# Side-chain swaps in a minibinder against a Fusobacterium outer membrane protein

A largely helical site that mixes hydrophobic side chains with charged and polar ones poses a double problem: a binder must cover nonpolar surface without stripping water from polar groups and leaving them unpaired. Here the site belonged to an outer membrane protein from Fusobacterium, and its partner was an 87-residue minibinder.

Target sequence: MKKIIYFFISLLSSLTMFASEGLGIVSDEDFLKVGVTPENVEKAKVMVDKVSINYKMLILEKKQLELEVNKYVLEGAETNLEKIDALFDKIGDIEAAILKDRIRSQIEMQKYITQEQYLKARDIAVRRLNTPK

Starting binder: NNYPSAAVMEYIFGGGMYATEEDREEFKELLESFAQEVFDLIADDDATAEDFLNALEEFVDNVADLGEYGFLAQEALDEFYELLASQ

Predicted complex (target, then binder):
């Protein structure tokens, strides 16, 4: 139990440090250092905002369907099984749409910031945050 | 066409590489709720390793789609699985 408690205290401390930094933990300057142009940084930010809006709409719809499932379970799952199954089918379609959106977003993002550039820029940012002086 | 497939799969299933300012604010709110649950478990004499695992799994699910924050949370869950397996 004490090892588990130490794990979680350390985890909370680390996550709190990452939550306080700008666009995630990677700055515009970090992207510039790894060869991303200012124009491509801006295009990436616009694309990320659009993807985030679409994702949030899908998650809200999924949450509403889950609440409706909970209502039918409370009223009687056996009696409402056909309705619950139909709601699960809709939830499944939303899950698929999220995954399809992610792969399309990844393809588009590679035009502006490659995954190699992102990981290198993230390494720079992490090293800055882990320098206690 | 030599791009590593593992990196693409991590983005698709790990919640993406990028986080917006709005993702960061949502992560902060979820982290505060998670921290409160963890402290409540620490104070609970009857809390089990499974209770901590369930709390972390729920947190990971909640932040999975907040860009790189989802990736960080999943790494923490993987590390906790390793801690549990070592006991």
């Amino acid at each position: 139990m004490k090892k588990i408690i130490y794990f979680f205290i350390s985890l909370l401390s680390s996550l709190t440090m990452f939550a306080s930094e700008g666009l995630g933990i990677v700055s515009d300057e970090d992207f510039l250092k790894v060869g991303v142009t200012p124009e491509n940084v801006e295009k990436a930010k616009v694309m990320v905002d659009k993807v985030s809006i679409n994702y949030k709409m899908l998650i809200l719809e999924k949450k509403q369907l889950e609440l409706e499932v909970n209502k039918y379970v409370l009223e009687g799952a056996e009696t409402n099984l056909e309705k619950i199954d139909a709601l699960f089918d809709k939830i499944g379609d939303i899950e698929a749409a999220i995954l399809k959106d992610r792969i399309r977003s990844q393809i588009e993002m590679q035009k502006y910031i490659t995954q190699e550039q992102y990981l290198k820029a993230r390494d720079i940012a992490v090293r800055r945050l882990n320098t206690p002086k | 066409n030599n791009y590593p497939s593992a990196a693409v799969m991590e983005y698709i299933f790990g919640g993406g590489m990028y986080a917006t300012e709005e993702d960061r604010e949502e992560f902060k709110e979820l982290l505060e709720s998670f921290a409160q649950e963890v402290f409540d478990l620490i104070a609970d004499d009857d809390a089990t390793a499974e209770d901590f695992l369930n709390a972390l799994e729920e947190f990971v699910d909640n932040v999975a789609d907040l860009g790189e924050y989802g990736f960080l949370a999943q790494e923490a869950l993987d590390e906790f699985y390793e801690l549990l397996a070592s006991q």

All structures and outcomes were computed rather than measured, and may not reflect real binding. Each candidate was made from the parent, the best design up to that point. Swaps always refer to the binder.

## Helices 1 and 2 and their surroundings

The starting binder could not be placed reliably on the target, so its contacts were unknown. The first candidate combined T20D in a loop with R24E in helix 2. Carrying both, the binder was predicted to be no different from the parent. D20 found no consistent partner, and E24 only grazed target A19.

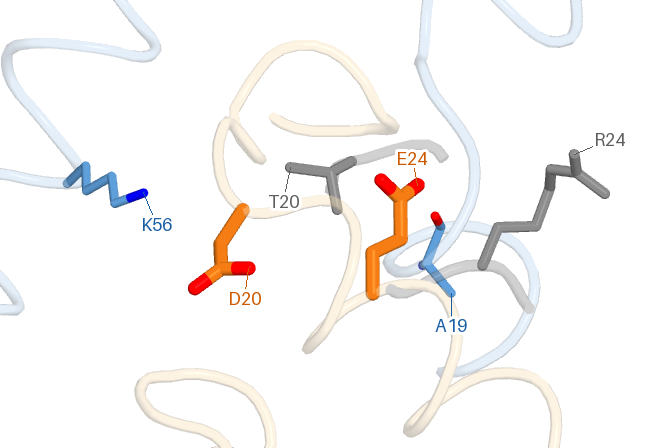
T20D/R24E near target A19 and K56, with old side chains gray, new ones orange and target residues blue. In every panel, a dashed line is a polar contact in that particular model; some don't hold up in repeat predictions, and the text doesn't count them.

M17I/Y69S branched a loop side chain and removed a ring from helix 4. Predicted affinity held, and the binder's placement remained uncertain.

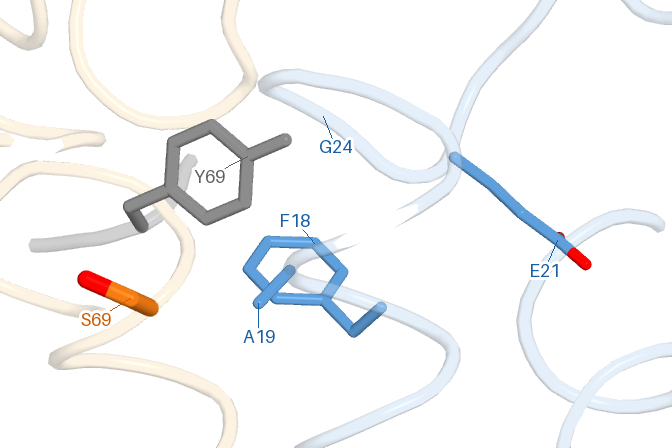
Y69S beside target F18, A19, E21 and G24.

L31F/D65I added hydrophobic bulk to helix 2 and a loop. The modelled binder matched the parent. F31 lay against target L12, L15 and T16, and I65 against target K56 and L60, with no evident benefit.

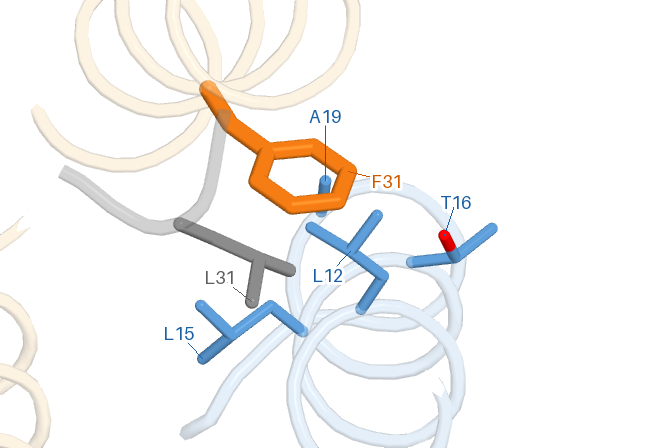
L31F with target L12, L15, T16 and A19.

Y11F/L31D removed a hydroxyl from helix 1 and put a charge on helix 2. The target was predicted to be engaged about as well as before. No reliable placement emerged, and the starting design remained the parent.

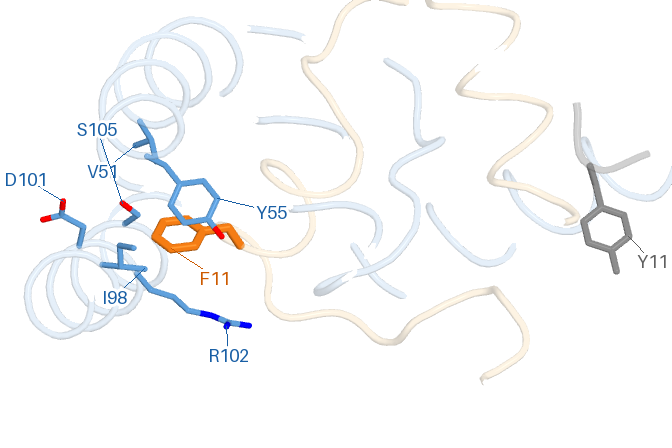
Y11F among target V51, Y55, I98 and R102.

P4F/F13Y put a ring in the N-terminal loop and a hydroxyl on helix 1. This candidate was predicted to associate more readily and became the parent. Neither new residue held a consistent contact, leaving the gain unexplained.

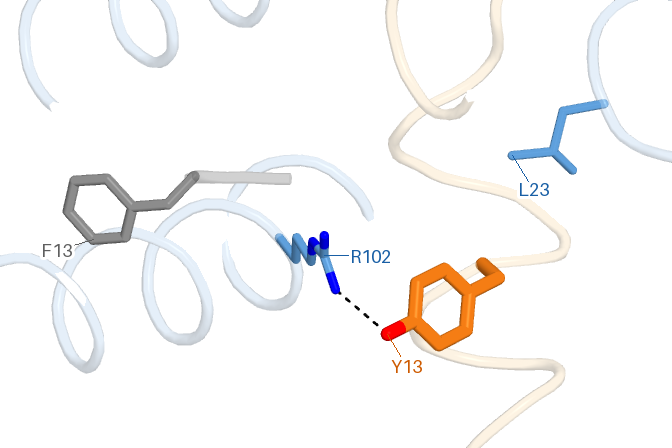
F13Y with target L23 and R102.

S5D/E21L/K28Q changed a loop serine and a helix 2 glutamate, both without regular partners, and a helix 2 lysine resting on target A19. Carrying these swaps, the binder was predicted to be stronger and became the parent. D5 made only glancing contacts, L21 lay against target Y55, and Q28 hydrogen-bonded to target K56 and the A19 backbone. Binder E25 also gained a salt bridge to target K63. The nonpolar cover and new polar bonds may both have helped, but no swap was isolated.

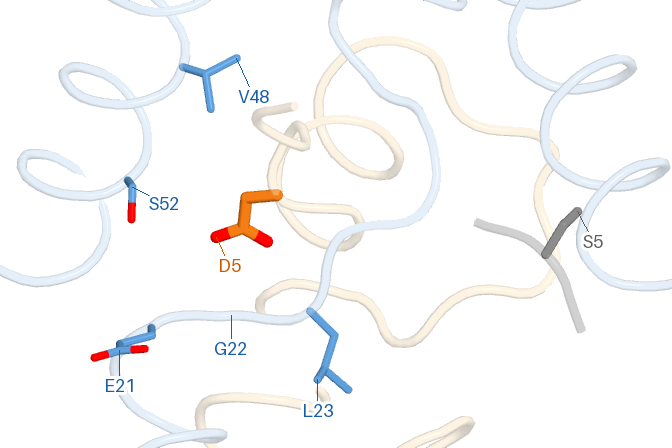
S5D near target G22, L23, V48 and S52.

V8S/E25L replaced a helix 1 valine nestled against target V48, V51 and S52, and a helix 2 glutamate salt-bridged to target K56 and K63. Predicted affinity fell. S8 and L25 only brushed the target, suggesting that this surface suited a nonpolar group at position 8, an acid at 25, or both.

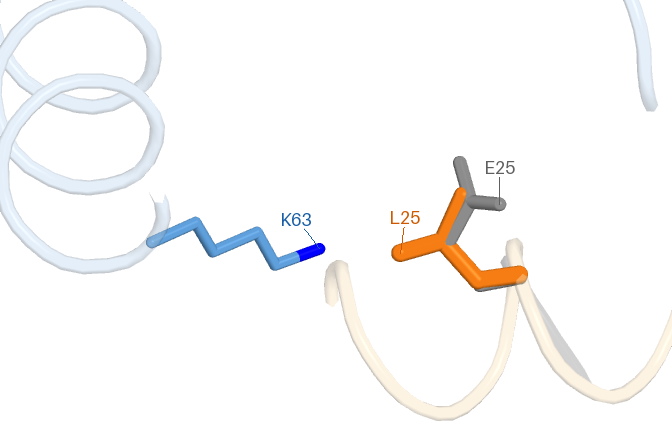
E25L beside target K63.

## The N-terminal loop and helix 1

N2S/D5F/Y13W altered two loop residues and helix 1. N2 had paired backbones with target D28, and D5 had skimmed the surface. Y13 had lain among target M109, I113, Q115 and Y118, hydrogen-bonding to I113 and Q115. The modelled binder fell far short of the parent and no longer had a reliable placement. The larger indole may have fitted poorly, though either loop swap could share responsibility.

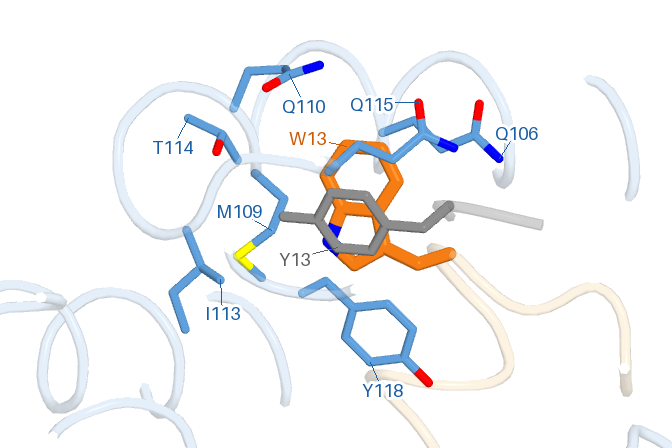
Y13W among target M109, I113, Q115 and Y118.

F4K/Y11R/G15L removed two rings and a loop glycine that grazed target R122. In this parent, F4 sat among target F31, V41, A44 and V48 and paired backbones with target V26, while Y11 lay against target V51, Y55 and R102. The target was predicted to be engaged far worse. The binder shifted, K4 had no consistent partner, and N2 and Y3 lost contacts, although R11 still met target Y55 and L15 reached target Y118 and L119. Lysine probably suited the hydrophobic pocket poorly.

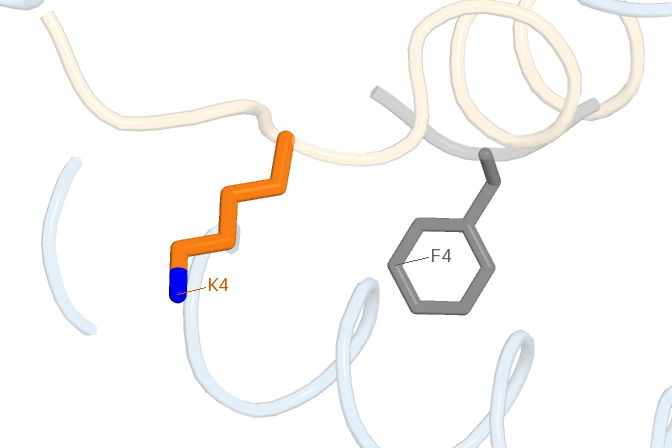
F4K, with the parent superimposed on the candidate's pose.

F4D/A76I changed the same phenylalanine and a helix 4 alanine touching target L11. The candidate was predicted to associate far less readily and could not be placed reliably. Both charges at position 4 had now accompanied large losses, consistent with a nonpolar preference, although I76 may also have crowded the interface.

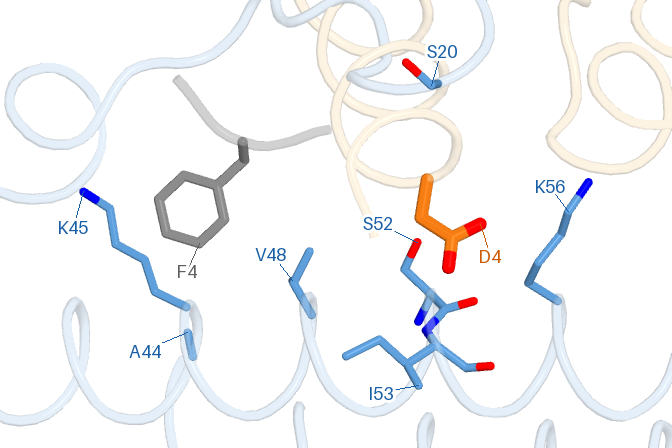
F4D overlaid on the parent's pose, near target A44, K45, V48 and S52.

Y13N/T48R replaced the ring beside target M109 and Y118, and a loop threonine grazing target M1. Carrying both swaps, the binder was predicted to be weaker. It shifted, with N13 hydrogen-bonding to target R102 and R48 still peripheral. Asparagine was probably too small to fill the tyrosine's site.

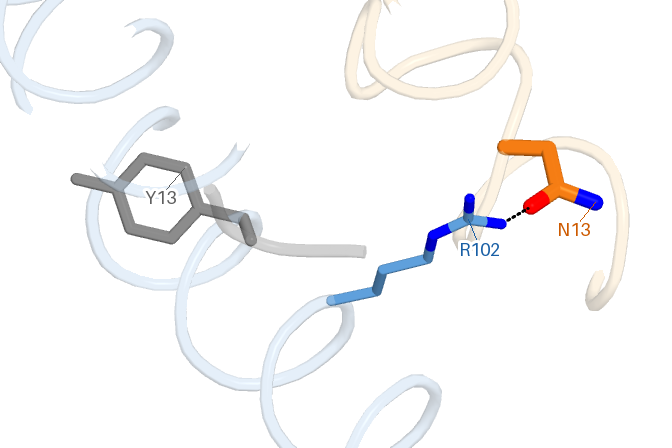
Y13N with target R102.

A7S/Y11P changed a helix 1 alanine without regular contacts and the tyrosine that covered target V51 and Y55 and bonded to the target I98 backbone. Predicted affinity fell. The S7 backbone bonded to target R102, but P11 made only marginal contacts. Proline lacks both an aromatic ring and a backbone NH, so it may have cost packing and distorted the helix.

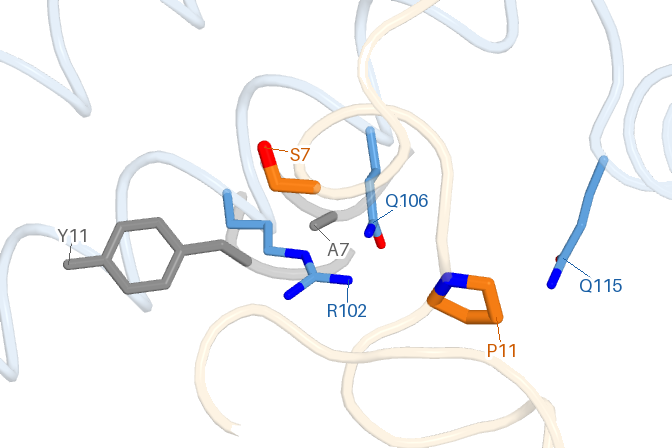
A7S/Y11P near target R102, Q106 and Q115.

## The loop between helices 1 and 2

Y18F/L21D altered a loop tyrosine lying on target I25 and R122, and the leucine on target Y55. The modelled binder underperformed the parent. F18 moved against target V26 and Y118, while D21 scarcely reached target Y55. Like the original glutamate, aspartate seemed a poorer partner for that ring than leucine, though the lost hydroxyl may also have mattered.

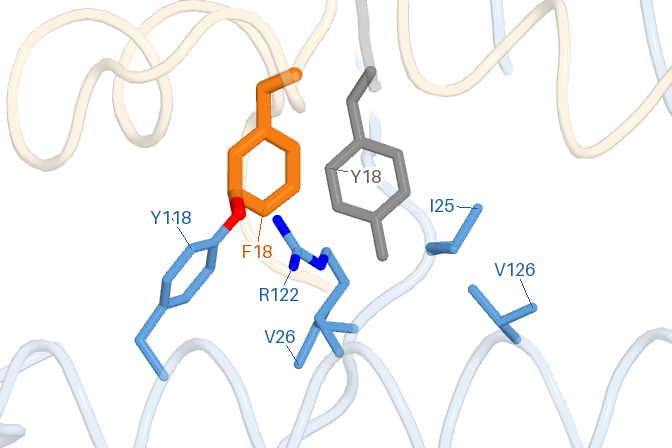
Y18F among target I25, V26, Y118 and R122.

M17Y/E68M replaced a loop methionine without a regular partner and a helix 4 glutamate against target L23. The target was predicted to be engaged far better, and this candidate became the parent. Y17 only brushed target R122, and M68 stayed on target L23. Binder E10, Y18 and R24 gained contacts with target Y118, V126 and S52, respectively, while E25 lost its bridge to target K63. Methionine plausibly suited a leucine neighbour better than a carboxylate did, but the swapped residues' contacts hardly explained so large a gain.

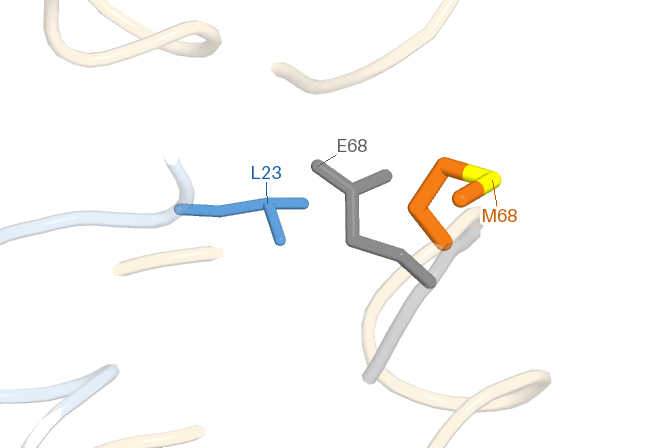
E68M beside target L23.

## Polar contacts and packing across the helices

E10F/Q28M removed two polar side chains. E10 in helix 1 had hydrogen-bonded to target Y118 and salt-bridged to target R122, and Q28 had bonded to target A19 and K56. Carrying these swaps, the binder was predicted to be far weaker. F10 grazed target R122, and M28 kept only its packing against target A19. The likely cost was that neither could replace the polar bonds.

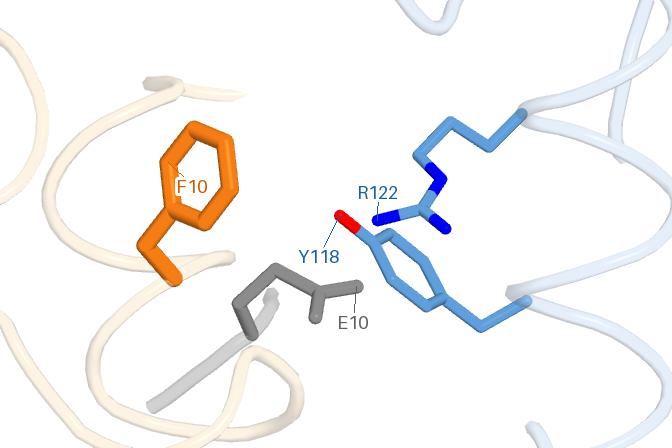
E10F with target Y118 and R122.

I12L/E22K changed a helix 1 isoleucine against target S105, Q106 and M109, and a helix 2 glutamate at the edge of target Y55. Predicted affinity fell. L12 kept those partners and added target V51, while K22 remained marginal, so the contacts did not explain the loss.

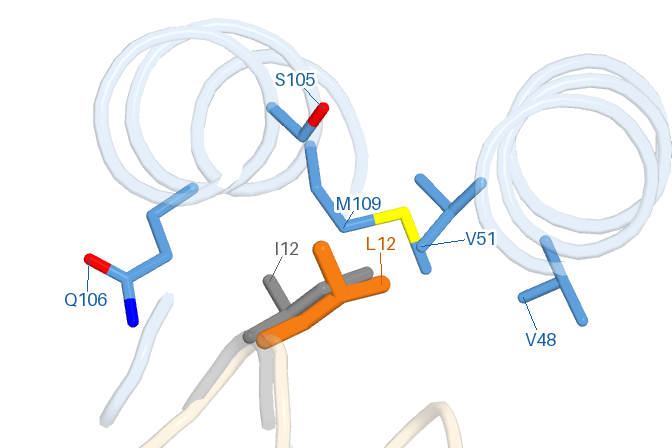
I12L among target V51, S105, Q106 and M109.

F52V/L84K shrank a helix 3 residue covering target M1, I4 and F8, and charged a helix 4 position grazing target I4. The modelled binder greatly underperformed the parent. V52 retained only target F8, K84 had no consistent partner, and binder F34, F39 and F59 lost contacts. Packing around the target's hydrophobic N-terminal helix had apparently loosened.

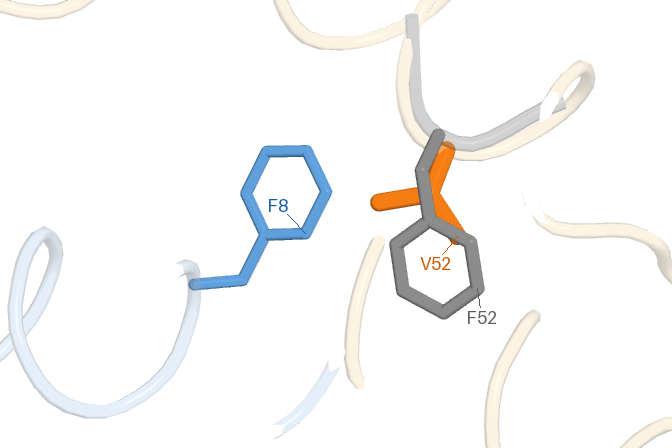
F52V beside target F8.

Y3N/Q28I replaced the loop tyrosine lying along target G24 to S27 and the glutamine bonded to target A19 and K56. The target was predicted to be engaged far worse. N3 bonded to the backbone of target E21 and G22, but binder N1 and N2 lost their hydrogen bonds, and I28 merely rested on target A19. A displaced loop, the missing glutamine bonds, or both could account for this.

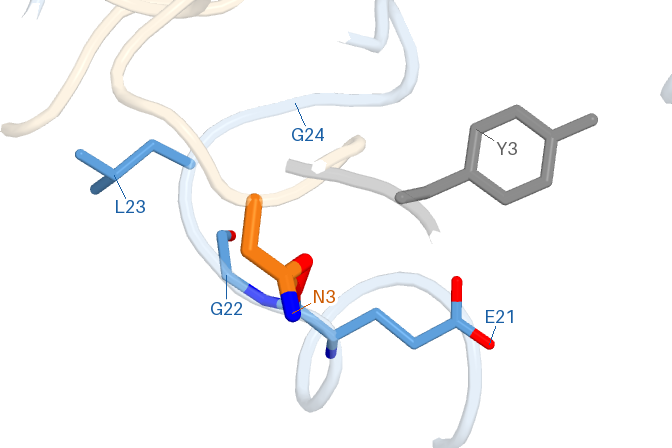
Y3N near target E21, G22, L23 and G24.

## The whole interface

The best design was the M17Y/E68M candidate, which also carried P4F/F13Y and S5D/E21L/K28Q. It was predicted to bind far better than the start.

Final binder: NNYFDAAVMEYIYGGGYYATLEDREEFQELLESFAQEVFDLIADDDATAEDFLNALEEFVDNVADLGMYGFLAQEALDEFYELLASQ

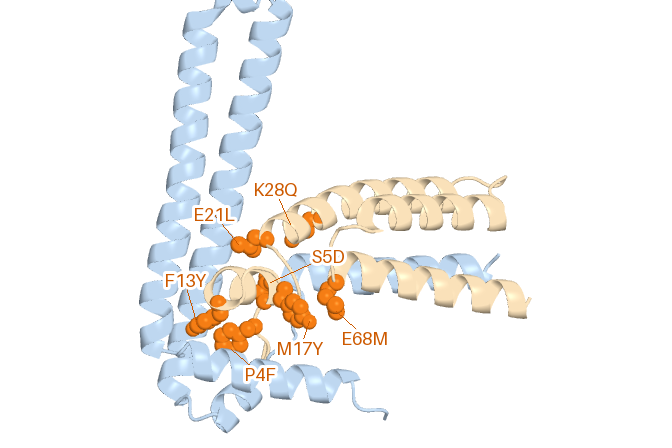
The final complex, with the target pale blue, the binder pale orange and side chains that differ from the start as orange spheres.

The predictions favored an N-terminal loop that paired backbones with the target, with aromatic Y3 along target G24 to S27 and F4 in the pocket around target F31 and V48. On helix 1, they favored nonpolar V8 and I12, and tyrosines at 11 and 13 that both packed and hydrogen-bonded. Elsewhere, hydrophobic L21 and M68 covered target Y55 and L23, while bulky F52, alongside the untested F34 and F80, enclosed the target's N-terminal helix. The preferred polar residues had specific partners: E10 with target R122, E25 with target K56, and Q28 with target A19 and K56.

The predictions disfavored charge at position 4, acids at 21, small replacements for the rings at 3, 11, 13 and 52, tryptophan at 13, and nonpolar residues at 10, 25 and 28. Because swaps always came in groups, each of these preferences remains an inference.